Mutating a minibinder against the regulator PutR

The target was PutR, a predicted GntR-family regulator of proline utilization from a plant metagenome. Its binding site was a mostly helical surface where small and hydrophobic side chains lay among charged ones.

The target sequence, possibly a single domain of the protein: MGKGPTVVTLSWDVAAQIYKIRLLLEQSAVADCTARLTPKASAKIRAYLSEFKRAYAGDDVNLIIAVSTRLYEEIFSVAGHGVAWEVVQRLNGRISRLRVMTMKSSDRPMTGYQRIEAICNAICVLKDPVQAQRAVAEHINEAAGIAKKILEKEDGTK

The starting minibinder, 76 residues long: MITDQEYFDLLNELMAEVLEAGELSGEMFEKVLSRIEEMIAAVKAEPEPSERVLDQLRDIYSYYKEEYDEWKEKNR

Structure prediction before any mutation:
Amino acid sequence: MGKGPTVVTLSWDVAAQIYKIRLLLEQSAVADCTARLTPKASAKIRAYLSEFKRAYAGDDVNLIIAVSTRLYEEIFSVAGHGVAWEVVQRLNGRISRLRVMTMKSSDRPMTGYQRIEAICNAICVLKDPVQAQRAVAEHINEAAGIAKKILEKEDGTK
Amino acid sequence: MITDQEYFDLLNELMAEVLEAGELSGEMFEKVLSRIEEMIAAVKAEPEPSERVLDQLRDIYSYYKEEYDEWKEKNR
């Protein structure tokens, strides 16, 4: 009957739904963040982008995730999307391993840093909500594609 | 030749120094404003100065200039 304690495993079906929800919530947040951007918020986002660049170059995965979390927290805060941020954090907890693996993956046309940089520049430099949403979509869809390949390979080696 | 992104990287690094400092001293305010002035001068010296870079530098400069003026009033 049972095989002992059942570990809830993350299937691609569930992961895909999580990435889809992330896309919707993050696109809404970056658009509103861009529309409400102040010089103070811009300075903080730029500071976090610089810290992220350093963490990414140092290959410190825990720091990379921590700084990206602070960056997104600032974006959602400026947007006034506190409830959505709570949802995103919970969903990110369910895919934490995938977030690590996809951020540093070389199976992509642009690095994880370049994707985050594109989002920040759309907000702070271009000040273009539509471009910010596009940059988010490119980042999340790319991460989802990498995650799909990871999960499919793991299924194939069971 | 220095690209727009290289100027943004320098500005972002300066902003990270500000974040790490927390509460700014008068010396730190002067350092921040002076570094932005140097970047503005460097951009203007390029054969084709980037207005996009200048706009960003001026926006951040104005913010810290106002913050410094307020800081000076509070610490008089």
């Amino acid at each position: 009957m049972g095989k002992g304690p059942t570990v809830v495993t993350l299937s691609w079906d569930v992961a895909a739904q999580i990435y889809k929800i992330r896309l919707l919530l993050e696109q809404s947040a970056v658009a509103d963040c861009t529309a409400r951007l102040t010089p103070k918020a811009s300075a903080k986002i730029r500071a976090y982008l610089s810290e992220f660049k350093r963490a990414y170059a140092g290959d410190d995965v825990n720091l990379i995730i921590a700084v990206s979390t602070r960056l997104y927290e600032e974006i959602f805060s400026v947007a006034g999307h506190g409830v959505a941020w709570e949802v995103v954090q919970r969903l990110n907890g369910r895919i934490s391993r995938l977030r690590v693996m996809t951020m540093k993956s070389s199976d992509r046309p642009m690095t994880g840093y370049q994707r985050i940089e594109a989002i920040c520049n759309a907000i702070c430099v271009l000040k273009d909500p539509v471009q910010a949403q596009r940059a988010v979509a490119e980042h999340i869809n790319e991460a989802a594609g990498i995650a799909k390949k990871i999960l499919e390979k793991e299924d194939g080696t069971k | 030749m220095i690209t727009d992104q290289e100027y943004f990287d320098l500005l972002n690094e300066l902003m990270a120094e500000v974040l790490e400092a927390g509460e700014l001293s008068g010396e730190m305010f002067e350092k921040v404003l002076s570094r932005i002035e140097e970047m503005i001068a460097a951009v203007k010296a390029e054969p084709e100065p980037s207005e996009r870079v200048l706009d960003q530098l001026r926006d951040i400069y104005s913010y810290y200039k106002e913050e410094y003026d307020e800081w000076k009033e509070k610490n008089r």

None of these binders was made or tested; all structures and binding effects were computed.

The binder met the target through helices 1 and 3. Each variant was built on the current lead, meaning the best design up to that point, and compared with it. All mutations were in the binder.

The way I read the prediction, Y63R was a large loss for binding. The tyrosine in helix 3 had rested against target P39 and K40, and with arginine the binder could not be placed reliably. An aromatic ring offers a broad surface to proline and to the carbon stem of lysine. Arginine probably gave up that fit while bringing positive charge near K40.

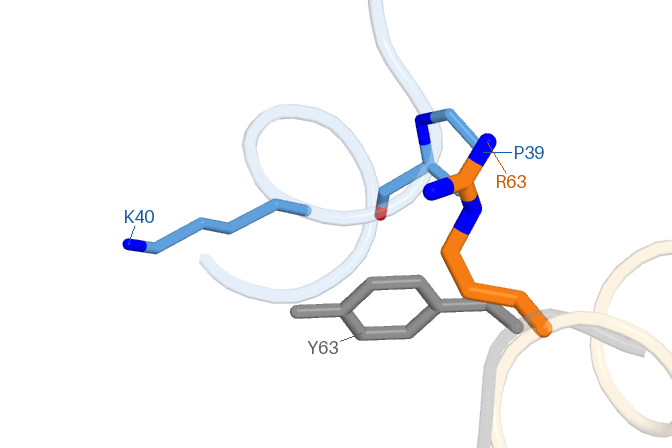
Y63R is overlaid on the earlier pose, with the old side chain in gray, the new one in orange, and target P39 and K40 in blue. Only one of the repeated predictions is pictured each time, with dashes for its possible hydrogen bonds; the text counts only contacts that most of the models share.

E20K yielded a binder predicted to grip the target far less firmly than the current lead. In helix 1, E20 had formed a salt bridge with target R54 while lying near the like-charged E51. Lysine might have paired with E51, but it found no lasting partner and the binder shifted. Repulsion from R54 may have contributed.

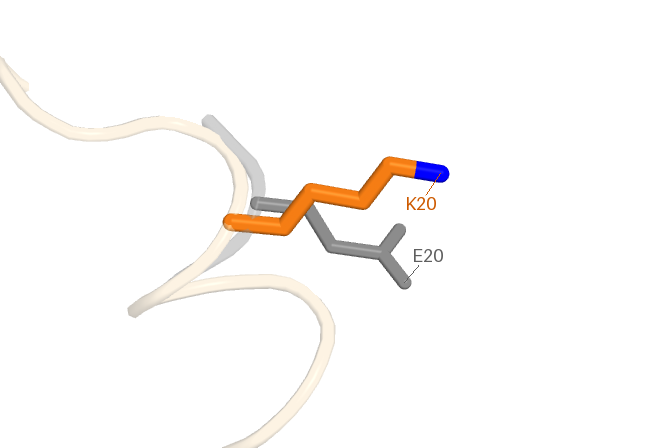
E20K is shown with the old binder overlaid on the new pose and no target residue near enough to draw.

Relative to the current lead, D59N made the modelled interaction much weaker. The aspartate in helix 3 had formed a salt bridge with target K127, a loop residue, and the variant had no dependable binding arrangement. Asparagine keeps nearly the same shape but is neutral, which suggested that the charge itself mattered.

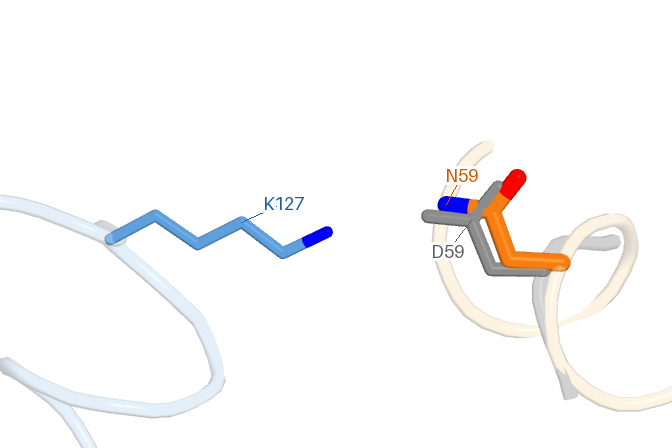
D59N is overlaid on the earlier pose beside target K127.

In terms of predicted binding, E20L was neither a gain nor a loss, and the lead kept its glutamate. Leucine made no persistent contact, giving up both the attraction to target R54 and the repulsion from E51. The two effects may have roughly cancelled, a reminder to judge a salt bridge together with its neighbours.

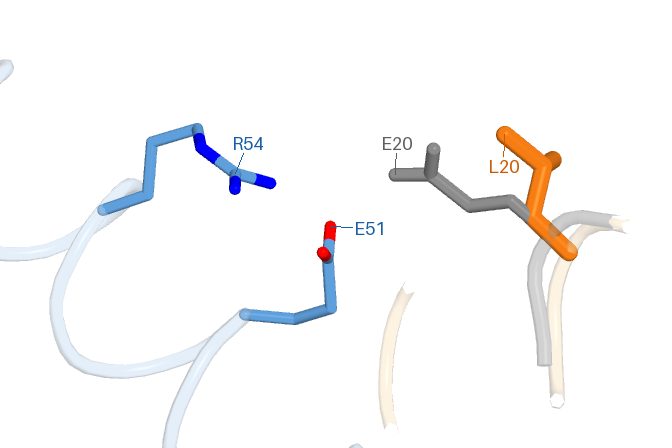
E20L is shown with target E51 and R54.

Computed binding with E20P worsened sharply, and the binder's placement became uncertain. Losing the salt bridge to target R54 was an unlikely explanation, since leucine had lost it too. Proline lacks the backbone amide hydrogen that helices use for hydrogen bonding, so it probably disturbed helix 1.

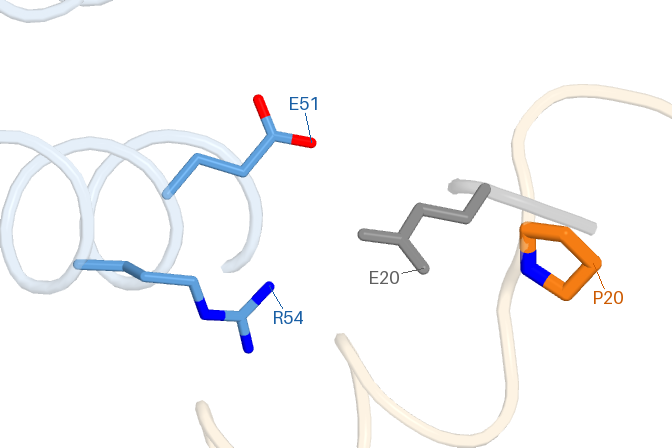
E20P is overlaid on the earlier pose near target E51 and R54.

As I saw it, N12Y was a heavy loss for predicted binding. N12 in helix 1 had lain against target R46 and hydrogen-bonded to it. With tyrosine, no convincing complex emerged, perhaps because the ring was too large for a space that suited asparagine.

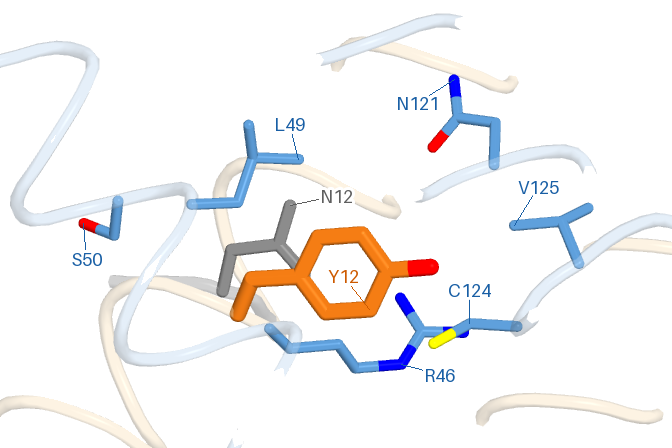
N12Y is overlaid on the earlier pose among target R46, L49, S50, N121, C124 and V125.

M15E produced a binder expected to hold the target much less firmly than the current lead. The methionine in helix 1 had nestled against target A43, R46 and A47, and the variant could not be positioned with confidence. Although glutamate can pair with arginine, burying a charge against alanines probably cost more than such pairing could repay.

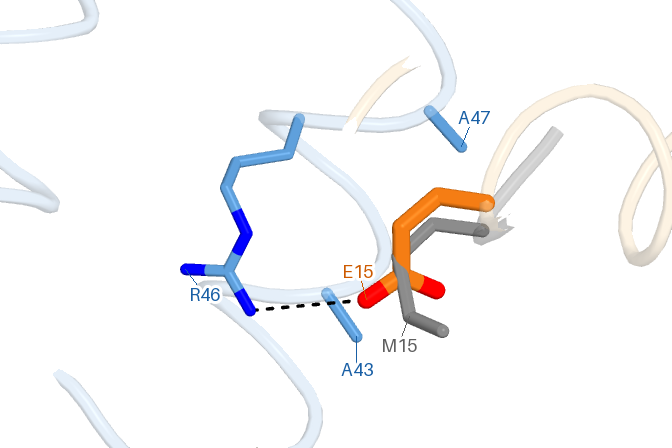
M15E is shown with target A43, R46 and A47.

Compared with the current lead, E13D made the predicted interaction stronger. The glutamate in helix 1 had only grazed target S50, whereas aspartate formed a hydrogen bond with it. Aspartate carries the same charge on a chain one carbon shorter, which plausibly presented the carboxylate to the serine hydroxyl with less flexibility to lose. This variant became the current lead, and D13 was carried forward.

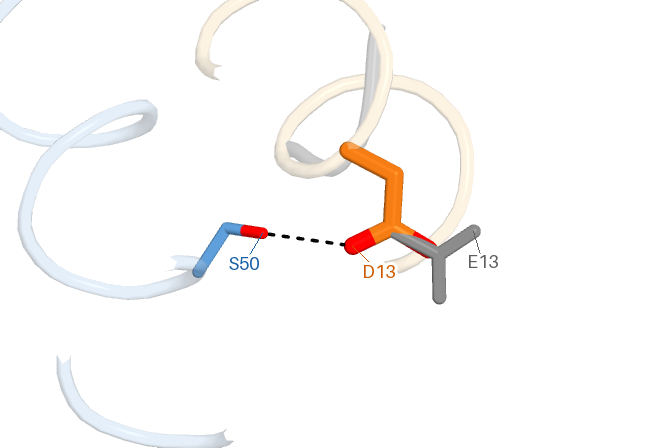
E13D is shown with target S50.

For modelled binding, N12I was a long step backward from the new lead. The asparagine's contacts with target R46 gave way to an unreliable binding arrangement. Isoleucine is much smaller than tyrosine, but it is nonpolar and branches next to the backbone, so the position appeared sensitive to shape or polarity as well as bulk.

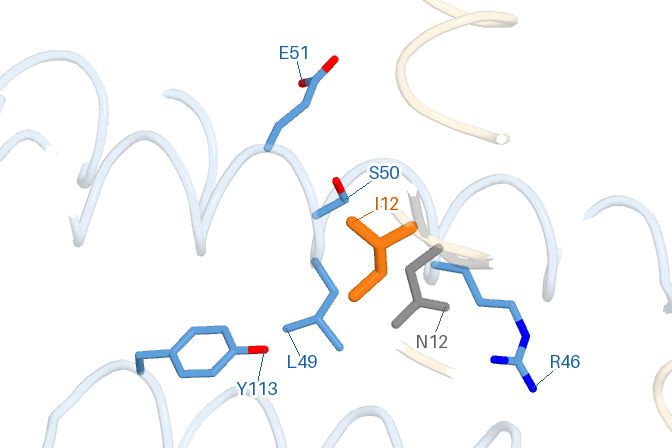
N12I is overlaid on the earlier pose near target R46, L49, S50, E51 and Y113.

Predicted binding with L19K fell steeply. The leucine in helix 1 had sat against target A47 and Y48, and with lysine the binder found no well-defined placement. A methyl group and an aromatic ring are natural partners for leucine, and probably offered little to compensate a charged amine for leaving water.

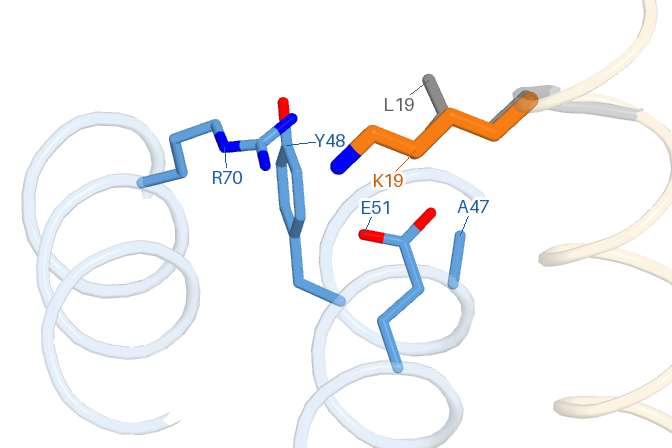
L19K is overlaid on the earlier pose near target A47, Y48, E51 and R70.

To my eye, D9M was a major loss for computed binding. D9 in helix 1 had made a salt bridge with target K53, close to the negative E117. Methionine left the geometry of the complex in doubt. A hydrophobic side chain was probably a poor match for these charged neighbours, which need water or polar partners.

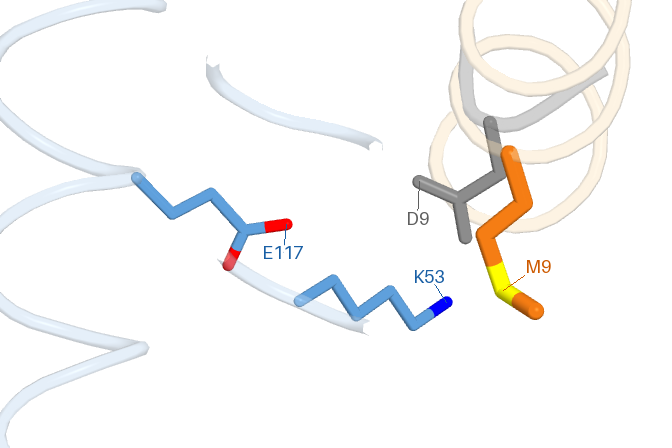
D9M is overlaid on the earlier pose beside target K53 and E117.

L24P gave a binder predicted to grip far more loosely than the current lead. L24 lay in a loop and had no regular contact with the target, so lost contacts did not explain why the variant lacked a credible placement. Proline may have restricted the loop or removed internal packing that positioned the helices.

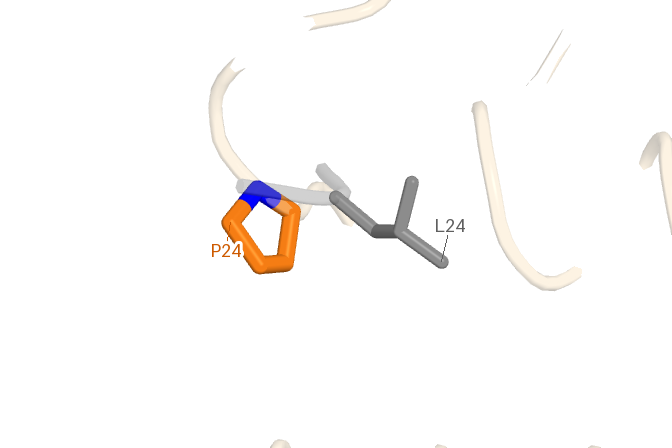
L24P is overlaid on the earlier pose, with no target residue within drawing distance.

Against the current lead, Q56N strengthened the modelled interaction. The shorter amide in helix 3 kept the hydrogen bond to target R46 and also settled against V125. Elsewhere, binder R52 gained contact with target L126, while binder N12 lost its hydrogen bond to R46 but still touched it. Closer packing along helix 3 seemed to outweigh that loss. The current lead now carried both E13D and Q56N.

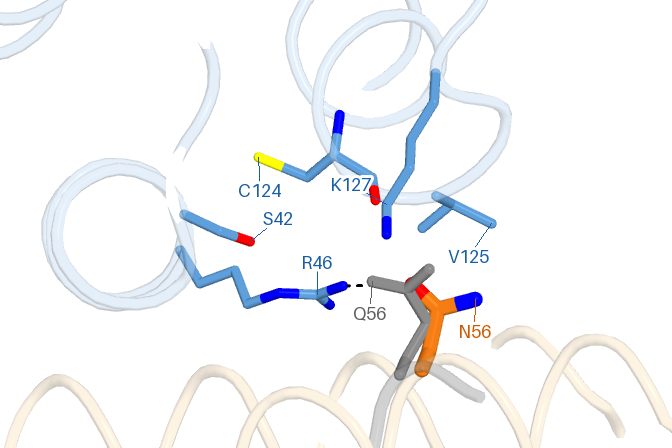
Q56N is shown with target S42, R46, C124, V125 and K127.

In terms of expected binding, L19K on this updated lead was a large step backward. Once again, replacing the leucine that met target A47 and Y48 left no trustworthy complex. The change in helix 3 apparently did nothing to make a charge acceptable on this patch.

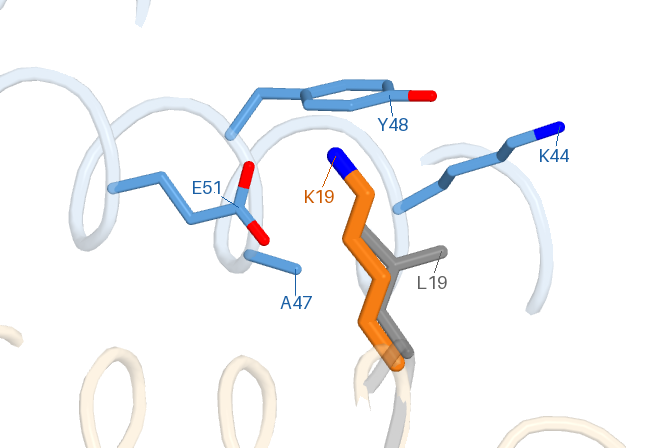
L19K is overlaid on the earlier pose near target K44, A47, Y48 and E51.

Predicted binding with L19I worsened, though less than with lysine. Isoleucine stayed in contact with target A47 but exchanged Y48 for K44. Because leucine and isoleucine differ in where they branch, hydrophobicity alone seemed insufficient, and leucine's shape probably let it reach the tyrosine.

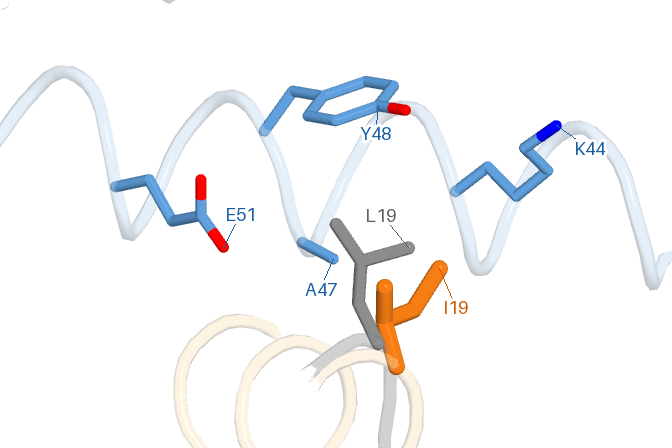
L19I is shown with target K44, A47, Y48 and E51.

I read N12Q as a severe loss for modelled binding. Glutamine kept the contact with target R46 and added one with L49, but binder N56 came away from target V125. The extra carbon may have wedged the surfaces apart. Together with tyrosine and isoleucine, this pointed to a space closely fitted to asparagine.

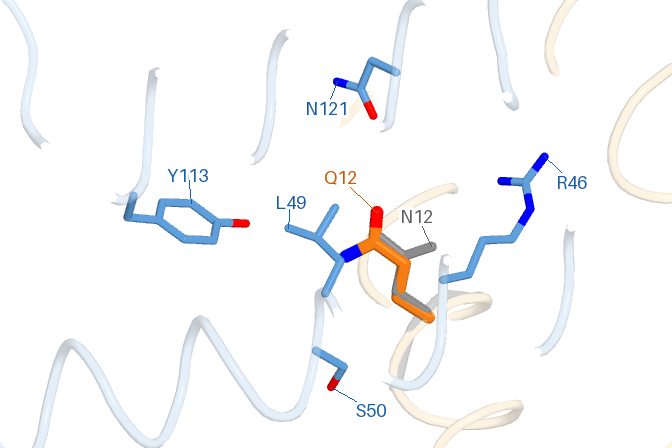
N12Q is shown with target R46, L49, S50, Y113 and N121.

D9Q yielded a binder expected to grip about as firmly as the current lead, and it was not kept. The salt bridge to target K53 disappeared, as did the hydrogen bond from binder Q5 to target N121. In return, a hydrogen bond to target E117 replaced the repulsion there. Set beside the methionine result, this suggested that position 9 needed polarity more than charge.

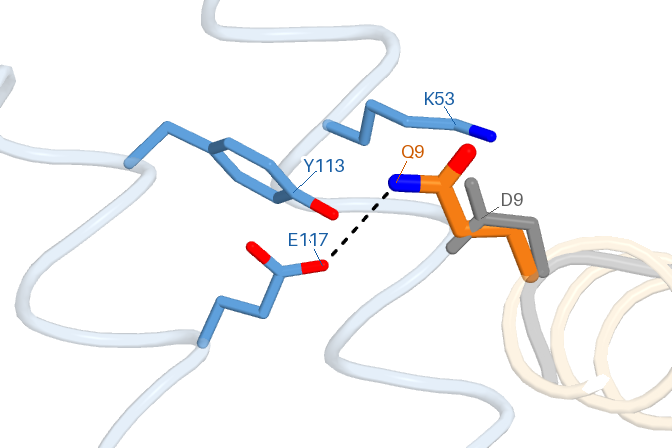
D9Q is shown with target K53, Y113 and E117.

Relative to the current lead, I60F left the computed interaction neither stronger nor weaker. The isoleucine in helix 3 had touched target A43, and phenylalanine spread across S42, A43 and R46. There appeared to be room for a ring, but the wider contact brought no clear benefit, so isoleucine stayed.

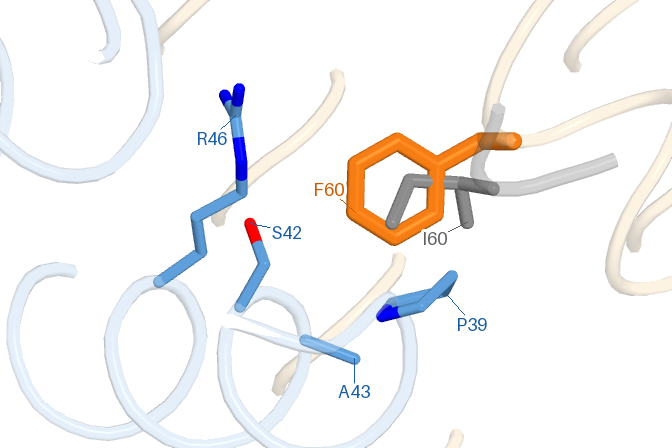
I60F is shown with target P39, S42, A43 and R46.

For predicted binding, F8K was a big step back from the current lead. The phenylalanine in helix 1 had leaned on target V125, whereas lysine made no sustained contact and the binder adopted a different pose. That hydrophobic pairing had probably helped fix the binder's orientation.

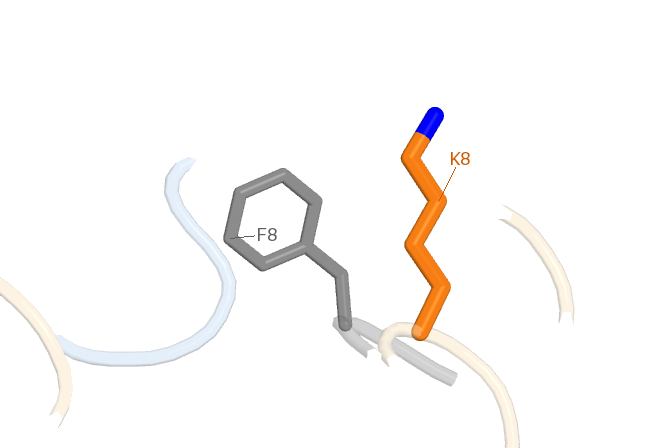
F8K is shown with the old binder overlaid on the new pose and no target residue close enough to include.

The best design overall carried E13D and Q56N, each of which shortened a side chain while keeping its functional group. It was predicted to bind far better than the starting design, and its interface was modelled with confidence.

Its sequence: MITDQEYFDLLNDLMAEVLEAGELSGEMFEKVLSRIEEMIAAVKAEPEPSERVLDNLRDIYSYYKEEYDEWKEKNR

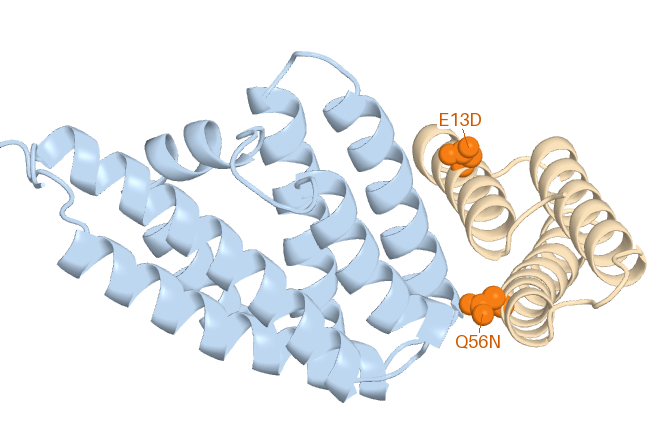
The final complex is shown with the target in pale blue, the binder in pale orange, and binder side chains D13 and N56 as orange spheres.

Taken together, the predictions favored a binder that covered the target's nonpolar patches with well-fitted side chains: F8 on target V125, M15 across A43, R46 and A47, L19 on A47 and Y48, and Y63 against P39 and K40. The charged replacement tried at each was very costly, and at position 19 even isoleucine fell short. Binder position 60 accepted either isoleucine or phenylalanine.

Around these, the predictions favored short polar side chains: asparagine at binder positions 12 and 56 beside target R46, aspartate at 13 for target S50, and a negative charge at 59 for target K127. Binder positions facing mixed charges allowed some choice, with aspartate or glutamine at 9 and glutamate or leucine at 20. They disfavored bulkier residues at 12, methionine at 9, lysine at 20, and proline at 20 or in the loop at 24. On this surface, predicted binding appeared to depend more on the fit of each side chain than on how much of the target it reached.